The site on this STAS domain-containing protein from Rhizobium posed a mixed chemical problem. Its largely helical surface set aromatic and aliphatic side chains among acidic ones, so an antibody Fv had to cover greasy patches without burying charges that had no partner. All structures and binding effects described here were computed, and none was measured.

Target sequence: MATEDIIELGTAEEDQRLRDIASLARLVSYARQNARELNAEFSVYCLDLALGALLQDLAESGINLPVEGTIEDASAGLVH

Starting Fv: VH: QVQLQQSGPRLVRPSQTLSLTCAISGDSVTNSSSAWSWIRQSPSRGLEWLGRTLYVGRWVDDYAVSVKSRITVNPDTSRNQFTLQLNSVTPEDTALYYCARGKKGETVLSGYFDYWGQGTLVTVSS VL: QSALTQPASVSGSPGQSITISCTGTSSGGGLLLYVSWYQQHPDKAPKVLLYEYSKRPSGVSSRFSGSKSGNTASLTISGLQAEDQADYHCSSFATPPEWVFGGGTKLTVL

Predicted complex (target, then binder):
């Protein structure tokens, strides 16, 4: 009982962390698109690197998000 | 047609600096859709990306962790070329060196190397 | 060690299809965010075949196709020809901003 509760709690905490990372990736992707529309090339480059780091973290957990997608598209990739 | 022409010495002594030049025709080193990389190839390590320089409203340099303390990649806009400097070389740096143009896809994460120089075999030996 | 794993060699006969795999590992950021494929004949520079797993640059034959499943990308060469005998390399954007290459696959056309 306690072991299963600990495992479930740990799994629930890891799932929440992955959702938080995915939410952050969506925000960065949105910012990157806005920076692109403003022709802020260096900001786009920096946001691309940040997005890549977040997507790397998700991919290591088996989650793949579209890089060019909207915030809505990115959240769809996390549906169970 | 984009062409990359390499030049530089083929023999370098240990502890010295390896310097190579890549001259660009058919494109500009300041083209923000392009990135300018150095890649080397050896039998023991295969293809190995070393670093790049690119212009995105300002110059940015990115280096592989394995060589970051020893490498510099510099653009030369007046001659439309870019250079590799690799300090403190050892025999482990013996390789066939290529310069390459990277094209960005939708992001910097989805690029590829579409034009390559002819290659320069550099031997590091006393 | 390479963060991208490829078989050391593959072989096939003219007219057949062959597939070369590229699998990311956990070491050194061996994740397949975006994969590109390169053909290299002896004593020549690599030539890009595919990017973003399956997109072909202009001038690349449709006999070269690609796919991704999980953490594995695949290059398929259909209608195998003698001229396809070469080394094949995969590449991915690992830990930003670092690019990595697979160890390469030697294709022999029998």
């Amino acid at each position: 009982m306690a072991t299963e509760d600990i495992i479930e709690l740990g799994t629930a905490e890891e799932d929440q962390r992955l959702r938080d990372i995915a939410s952050l990736a969506r925000l960065v992707s949105y910012a990157r698109q806005n920076a692109r529309e403003l022709n802020a090339e260096f900001s786009v480059y920096c946001l691309d690197l940040a997005l890549g780091a977040l997507l790397q973290d998700l991919a290591e957990s088996g989650i793949n998000l579209p890089v060019e997608g909207t915030i809505e598209d990115a959240s769809a990739g996390l549906v169970h | 047609q984009v062409q990359l022409q390499q030049s530089g010495p083929r023999l370098v002594r240990p502890s010295q600096t390896l310097s190579l030049t890549c001259a660009i025709s058919g494109d500009s080193v300041t083209n923000s859709s392009s990135a300018w990389s150095w890649i080397r190839q050896s039998p023991s390590r295969g293809l190995e990306w070393l670093g790049r320089t690119l212009y995105v409203g300002r110059w940015v340099d990115d280096y592989a962790v394995s060589v970051k303390s020893r490498i510099t990649v510099n653009p030369d806009t007046s001659r439309n070329q870019f250079t590799l400097q690799l300090n403190s070389v050892t025999p482990e740096d013996t390789a066939l060196y290529y310069c390459a143009r990277g094209k960005k896809g939708e992001t910097v994460l989805s690029g590829y190397f579409d034009y390559w120089g002819q290659g320069t075999l550099v031997t590091v030996s006393s | 060690q390479s963060a991208l794993t490829q078989p050391a060699s593959v072989s096939g006969s003219p007219g057949q299809s062959i597939t070369i795999s590229c699998t990311g590992t956990s070491s050194g950021g061996g994740l397949l965010l975006y994969v590109s494929w390169y053909q290299q004949h002896p004593d020549k520079a690599p030539k890009v075949l595919l990017y973003e797993y399956s997109k072909r640059p202009s001038g690349v034959s449709s006999r070269f196709s690609g796919s991704k499943s999980g953490n594995t990308a695949s290059l398929t060469i259909s209608g195998l020809q003698a001229e396809d005998q070469a080394d094949y390399h995969c590449s991915s954007f690992a830990t930003p901003p670092e690019w990595v290459f697979g160890g390469g696959t030697k294709l022999t056309v029998l």

Numbering runs sequentially along each chain, with no antibody scheme applied. Each trial was compared with the parent, the best design at that point.

## Trial 1: CDR-L1

Light-chain L31->A was evaluated, and the result was a tighter predicted binder than the parent. The leucine had rested against target Q56 and A59. Alanine kept A59, reached target E60 and made a backbone hydrogen bond to Q56, suggesting that a smaller side chain let the loop settle closer to the helix. This variant became the parent.

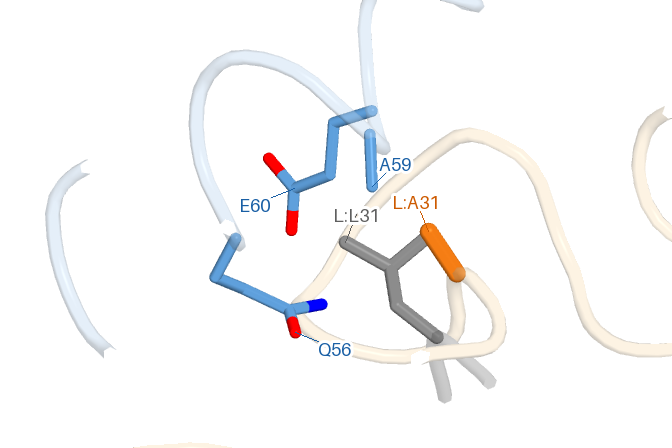
Light-chain L31->A beside target Q56, A59 and E60, with the old side chain gray, the new one orange and target residues blue. Each close-up shows one of several predicted models, with close polar atoms joined by dashes; the text counts only contacts that most of the models share.

## Trial 2: CDR-H3

Heavy-chain V108->L + L109->A yielded a binder predicted to grip less firmly than the parent. Leucine at 108 touched target D48 and L49 but gave up valine's contact with target Y45 and its backbone hydrogen bond to D48. Alanine at 109 no longer reached L49. Either swap could have caused the decline.

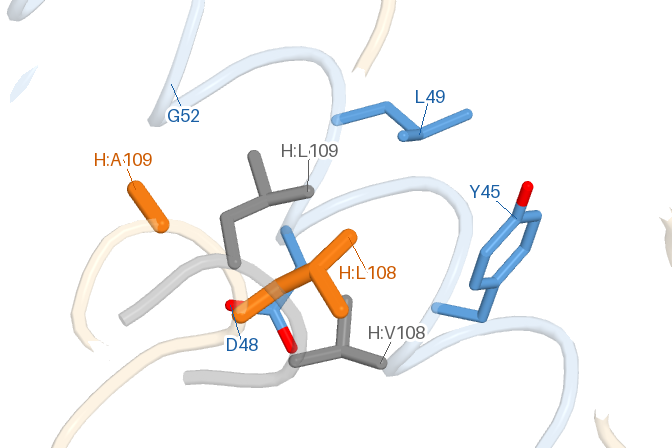
Heavy-chain V108->L + L109->A with target Y45, D48, L49 and G52.

## Trial 3: CDR-H3 and CDR-L2

Heavy-chain V108->Y + light-chain Y53->T produced tighter predicted binding. The new tyrosine lay against target V44 and Y45 and preserved the backbone bond to target D48. Light-chain position 53 had no stable contact before or after, so the ring's broader coverage was the likelier cause, though neither swap was tested alone. Both were carried forward.

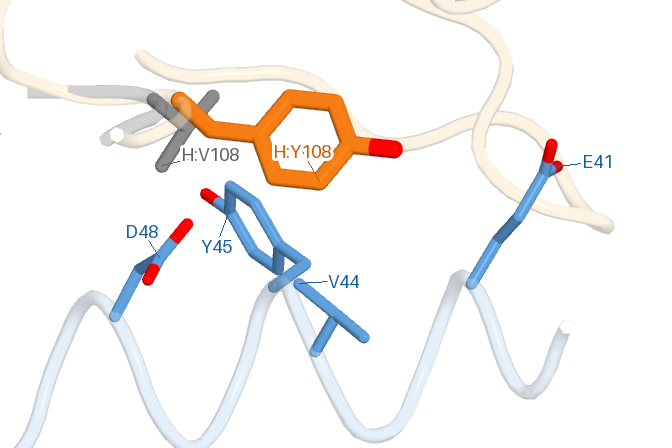
Heavy-chain V108->Y with target E41, V44, Y45 and D48.

## Trial 4: CDR-L1

The computed effect of light-chain A31->I on binding was detrimental. Isoleucine retained target A59 but lost target E60 and the backbone bond to target Q56. As with the original leucine, its bulk probably held the loop away from the helix. Alanine stayed.

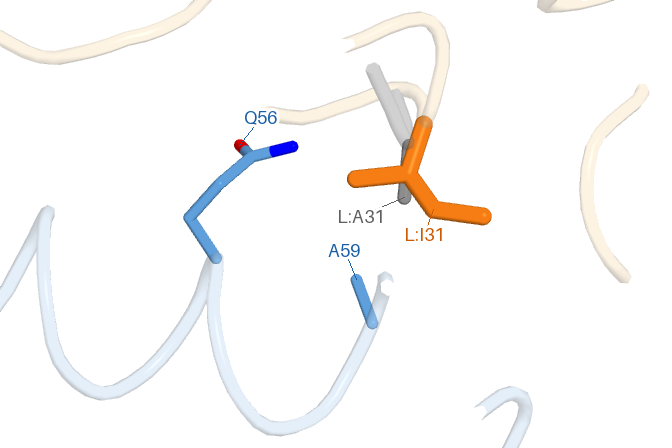
Light-chain A31->I with target Q56 and A59, the old binder laid onto the new pose.

## Trial 5: CDR-H2

All told, the heavy-chain V56->L variant was predicted to bind more weakly. Valine had fitted against target E41, F42 and Y45, with a hydrogen bond between its backbone and that of F42. Leucine kept both aromatic contacts but lost E41 and that bond, which may have mattered in this parent.

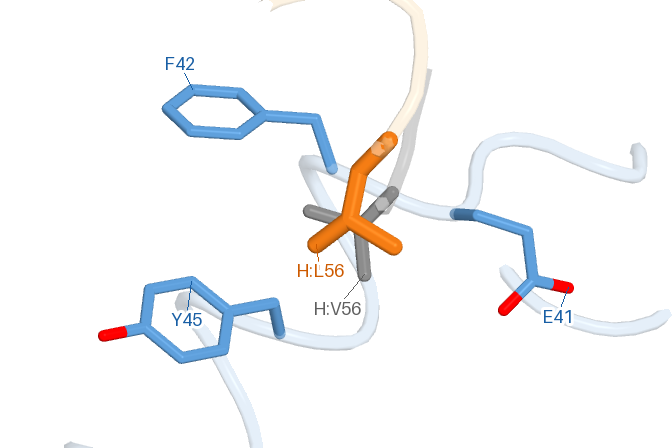
Heavy-chain V56->L with target E41, F42 and Y45.

## Trial 6: CDR-H3 and CDR-L3

Heavy-chain Y108->L + light-chain T95->V was evaluated, and the modelled binder was about as tight as the parent. Leucine only grazed target D48, surrendering the ring's contacts. Valine lost threonine's side-chain hydrogen bond to target Q56 but kept the backbone bond and met target G52 and A53. Heavy-chain R52 and L109 also picked up target Y45, so gains may have offset losses. The parent was retained.

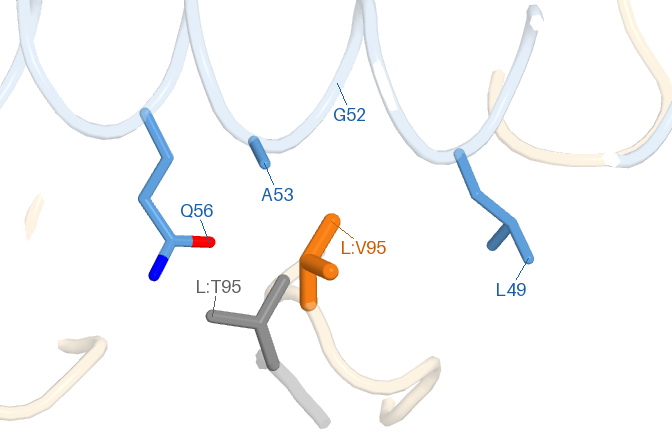
Light-chain T95->V with target L49, G52, A53 and Q56.

## Trial 7: CDR-H3

Heavy-chain Y108->R yielded a binder expected to hold the target far less firmly. No reliable pose emerged, so the new contacts could not be read. Arginine might have seemed a natural partner for target D48, but a flexible, charged chain was plausibly a poor replacement for a ring lying on target V44 and Y45.

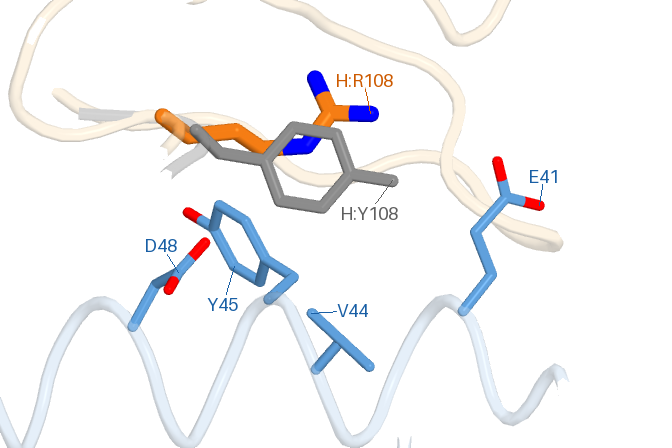
Heavy-chain Y108->R with target E41, V44, Y45 and D48.

## Trial 8: CDR-H2 and CDR-L1

What heavy-chain R58->E + light-chain Y34->S produced was much weaker predicted binding. Glutamate still touched target F42, as arginine had, but brought negative charge toward an acidic target. Serine lost tyrosine's contact with target L55, and backbone bonds to target R32 and Q56 disappeared elsewhere. The charge reversal and the missing ring were both credible causes.

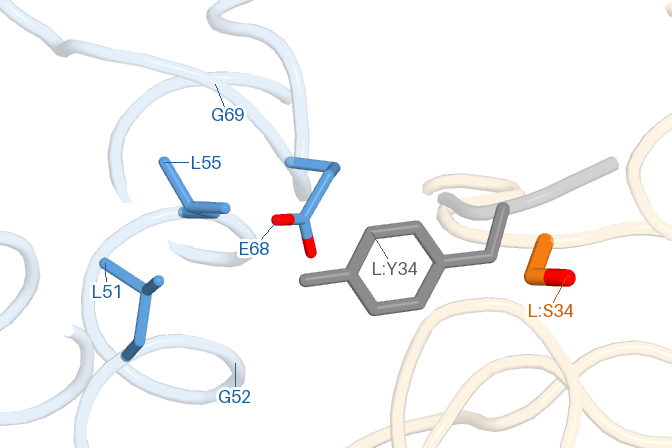
Light-chain Y34->S with target L51, G52, L55, E68 and G69.

## Trial 9: CDR-H2 and CDR-L3

The effect of heavy-chain R52->G + light-chain T95->N on modelled binding was unfavorable. Glycine removed a marginal contact with target Y45 and may have loosened the loop. Asparagine, although polar, reproduced neither of threonine's hydrogen bonds to target Q56 and merely brushed it. The two effects could not be separated.

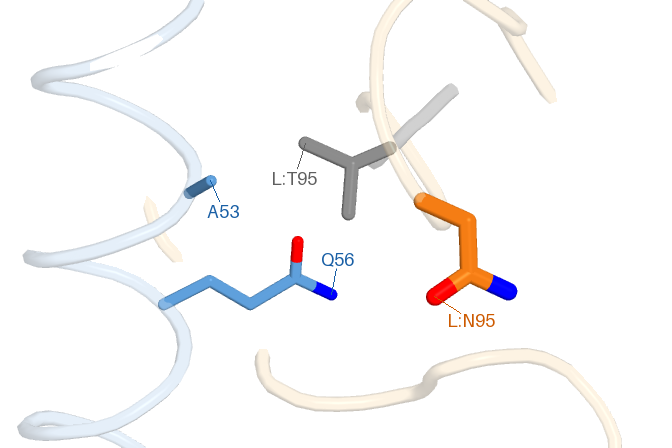
Light-chain T95->N with target A53 and Q56.

## Trial 10: CDR-H2 and CDR-L1

Overall, the heavy-chain R58->I + light-chain Y34->H variant was predicted to bind far more weakly. In the parent, the arginine had leaned on target F42 and the tyrosine on target L55. The variant could not be placed on the target with confidence, so contacts did not reveal whether the lost charge or the smaller, more polar ring mattered more.

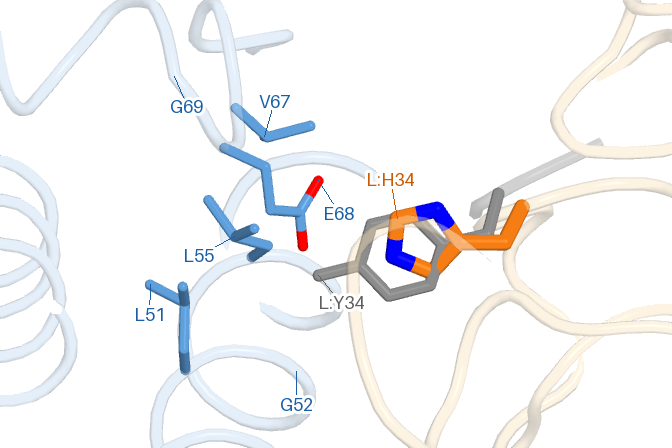
Light-chain Y34->H with target L51, G52, L55, V67, E68 and G69.

## Trial 11: CDR-L3

Light-chain F93->Y yielded a binder predicted to grip more firmly than the parent. Phenylalanine had skimmed target G52 and Q56, and tyrosine only skimmed target L49, so local contacts explained little. Elsewhere, light-chain K55 gained a salt bridge to target E68. That may have helped, although light-chain E52 also came near E68 and light-chain A31 lost its backbone bond to Q56. The swap was carried forward.

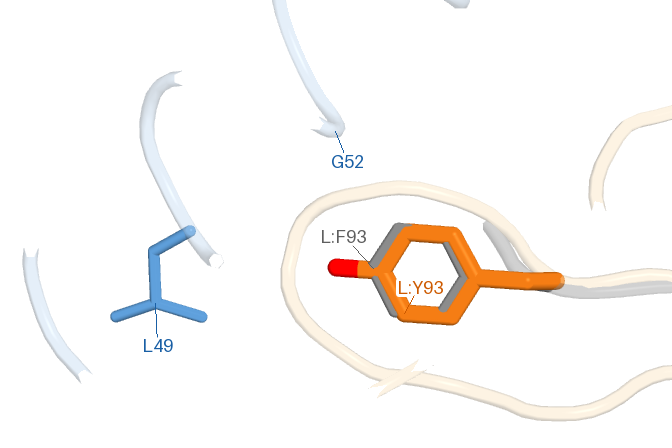
Light-chain F93->Y with target L49 and G52.

## Trial 12: CDR-H2 and CDR-L3

Heavy-chain R58->V + light-chain A94->S produced much weaker computed binding. Valine kept the contact with target F42, and serine turned a faint contact with target Q56 into a backbone hydrogen bond. Other contacts shifted both ways, with heavy-chain Y108 leaving target V44 and light-chain A31 leaving target A59. These changes did not clearly explain so large a drop. Loss of arginine's charge was again a suspect, though never isolated.

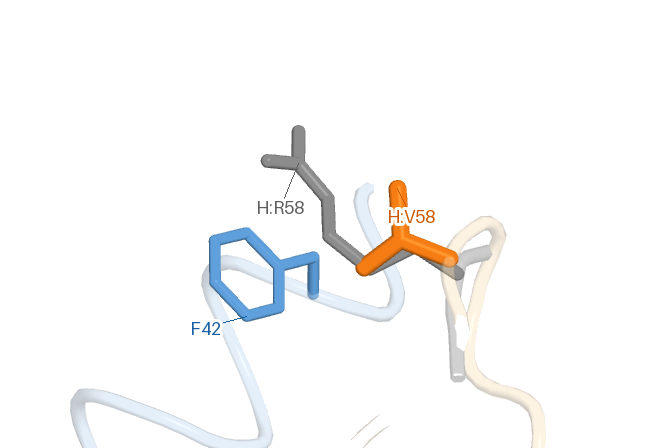
Heavy-chain R58->V with target F42.

## Trial 13: CDR-H1

The predicted effect of heavy-chain S32->K on binding was neutral. Lysine replaced serine's hydrogen bond to target E41 with a salt bridge and some packing, while heavy-chain G57 lost its backbone bond to the same residue. That loss, with the cost of desolvating and ordering a lysine, may have cancelled the gain. Serine stayed.

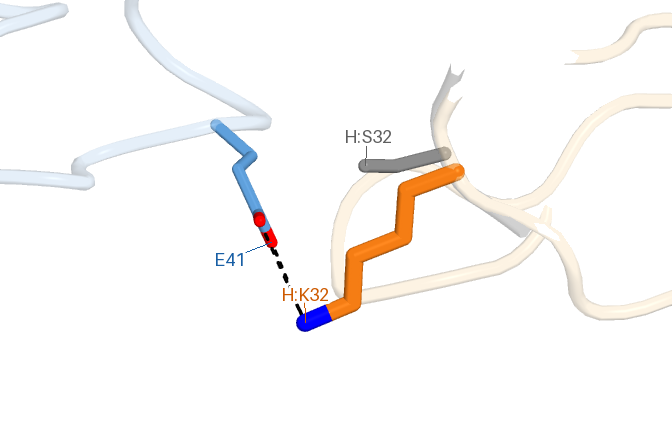
Heavy-chain S32->K with target E41.

## Trial 14: CDR-H2

All told, heavy-chain V56->L, now made in the parent carrying light-chain Y93, left predicted binding about the same. Leucine again lost the backbone bond to target F42, but this time it held target E41 along with F42 and Y45. The bond alone therefore seemed insufficient to explain trial 5, and the swap's cost appeared to depend on its surroundings. Valine was retained.

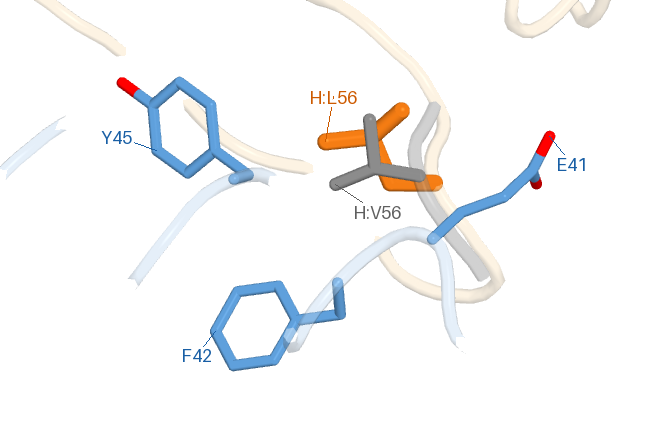
Heavy-chain V56->L with target E41, F42 and Y45.

## Trial 15: CDR-L1 and CDR-L2

Light-chain Y34->E + K55->S was evaluated, and the result was a far looser predicted binder than the parent. Tyrosine had covered target L55 and V67, whereas glutamate scarcely reached V67. Serine removed the salt bridge to target E68. Together the swaps stripped hydrophobic contact and made the binder more negative, which a new salt bridge between heavy-chain E106 and target R36 apparently could not repay.

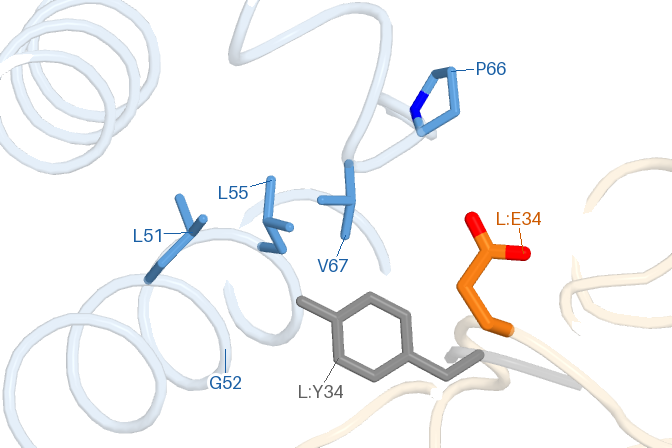
Light-chain Y34->E with target L51, G52, L55, P66 and V67.

## Trial 16: CDR-L3

Light-chain A94->R yielded a binder expected to grip about as firmly as the parent. Both residues made only glancing contact with target Q56, and the added charge found no partner. Heavy-chain E106 gained a salt bridge to target R36 without evident benefit. The swap was not kept.

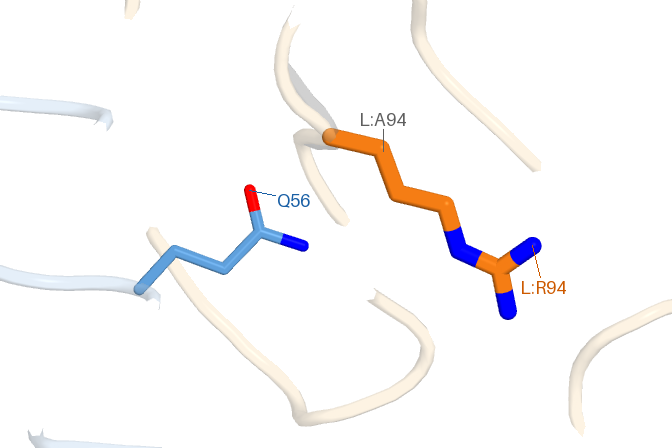
Light-chain A94->R with target Q56.

## Trial 17: CDR-L1

What light-chain L32->Y produced was much weaker modelled binding. Tyrosine pressed against target A59, which leucine had hardly reached. However, light-chain A31 lost target E60, light-chain Y34 lost target L55, and heavy-chain E106 lost target E68. The larger ring probably won its own contact by shifting the rest of the interface.

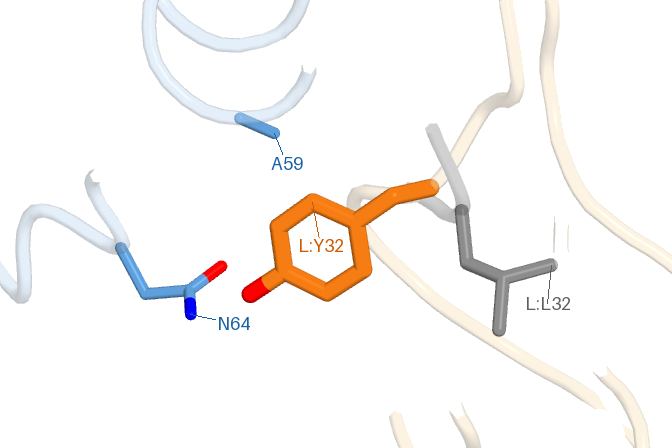
Light-chain L32->Y with target A59 and N64.

## The resulting design

The best design was that of trial 11, combining heavy-chain V108->Y with light-chain L31->A + Y53->T + F93->Y. It was predicted to bind far better than the start, with a confidently modelled interface.

Final Fv: VH: QVQLQQSGPRLVRPSQTLSLTCAISGDSVTNSSSAWSWIRQSPSRGLEWLGRTLYVGRWVDDYAVSVKSRITVNPDTSRNQFTLQLNSVTPEDTALYYCARGKKGETYLSGYFDYWGQGTLVTVSS VL: QSALTQPASVSGSPGQSITISCTGTSSGGGALLYVSWYQQHPDKAPKVLLYETSKRPSGVSSRFSGSKSGNTASLTISGLQAEDQADYHCSSYATPPEWVFGGGTKLTVL

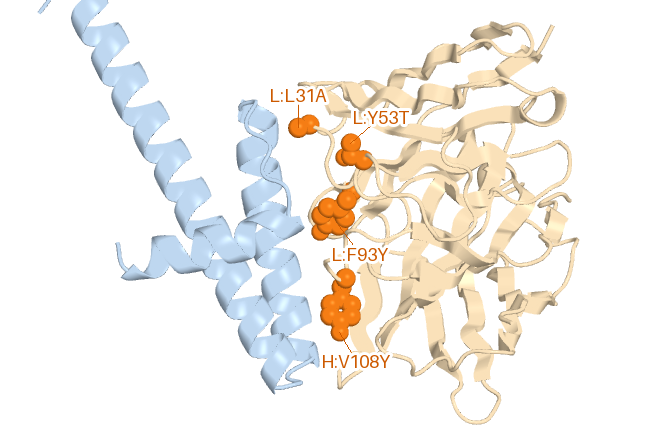
The final complex, with the target pale blue, the binder pale orange and side chains that differ from the start shown as orange spheres.

## What the predictions favored

On the heavy chain, L54, V56, R58 and V60 covered the target's aromatic F42 and Y45 patch, edged by hydrogen bonds from S32, G57 and D62. The predictions favored tyrosine at heavy-chain 108, lying on target V44 and Y45 with its backbone bonded to target D48. Leucine there broke even in one pairing, and arginine fared very poorly. Valine was the safer residue at heavy-chain 56.

On the light chain, they favored a small residue at 31 facing target A59 and E60, leucine over tyrosine at 32, and tyrosine over phenylalanine at 93. The best design also kept light-chain Y34 on target L55 and V67, light-chain K55 paired with target E68, and light-chain T95 bonded through its backbone to target Q56.

Every variant that replaced heavy-chain R58 or light-chain Y34 was predicted to bind far more weakly, so both looked worth preserving, although neither was changed alone. The predictions also argued against extra bulk at light-chain 31 and 32, and against the combinations that introduced a glutamate. Adding positive charge brought no predicted gain at any position tried, despite the target's acidity.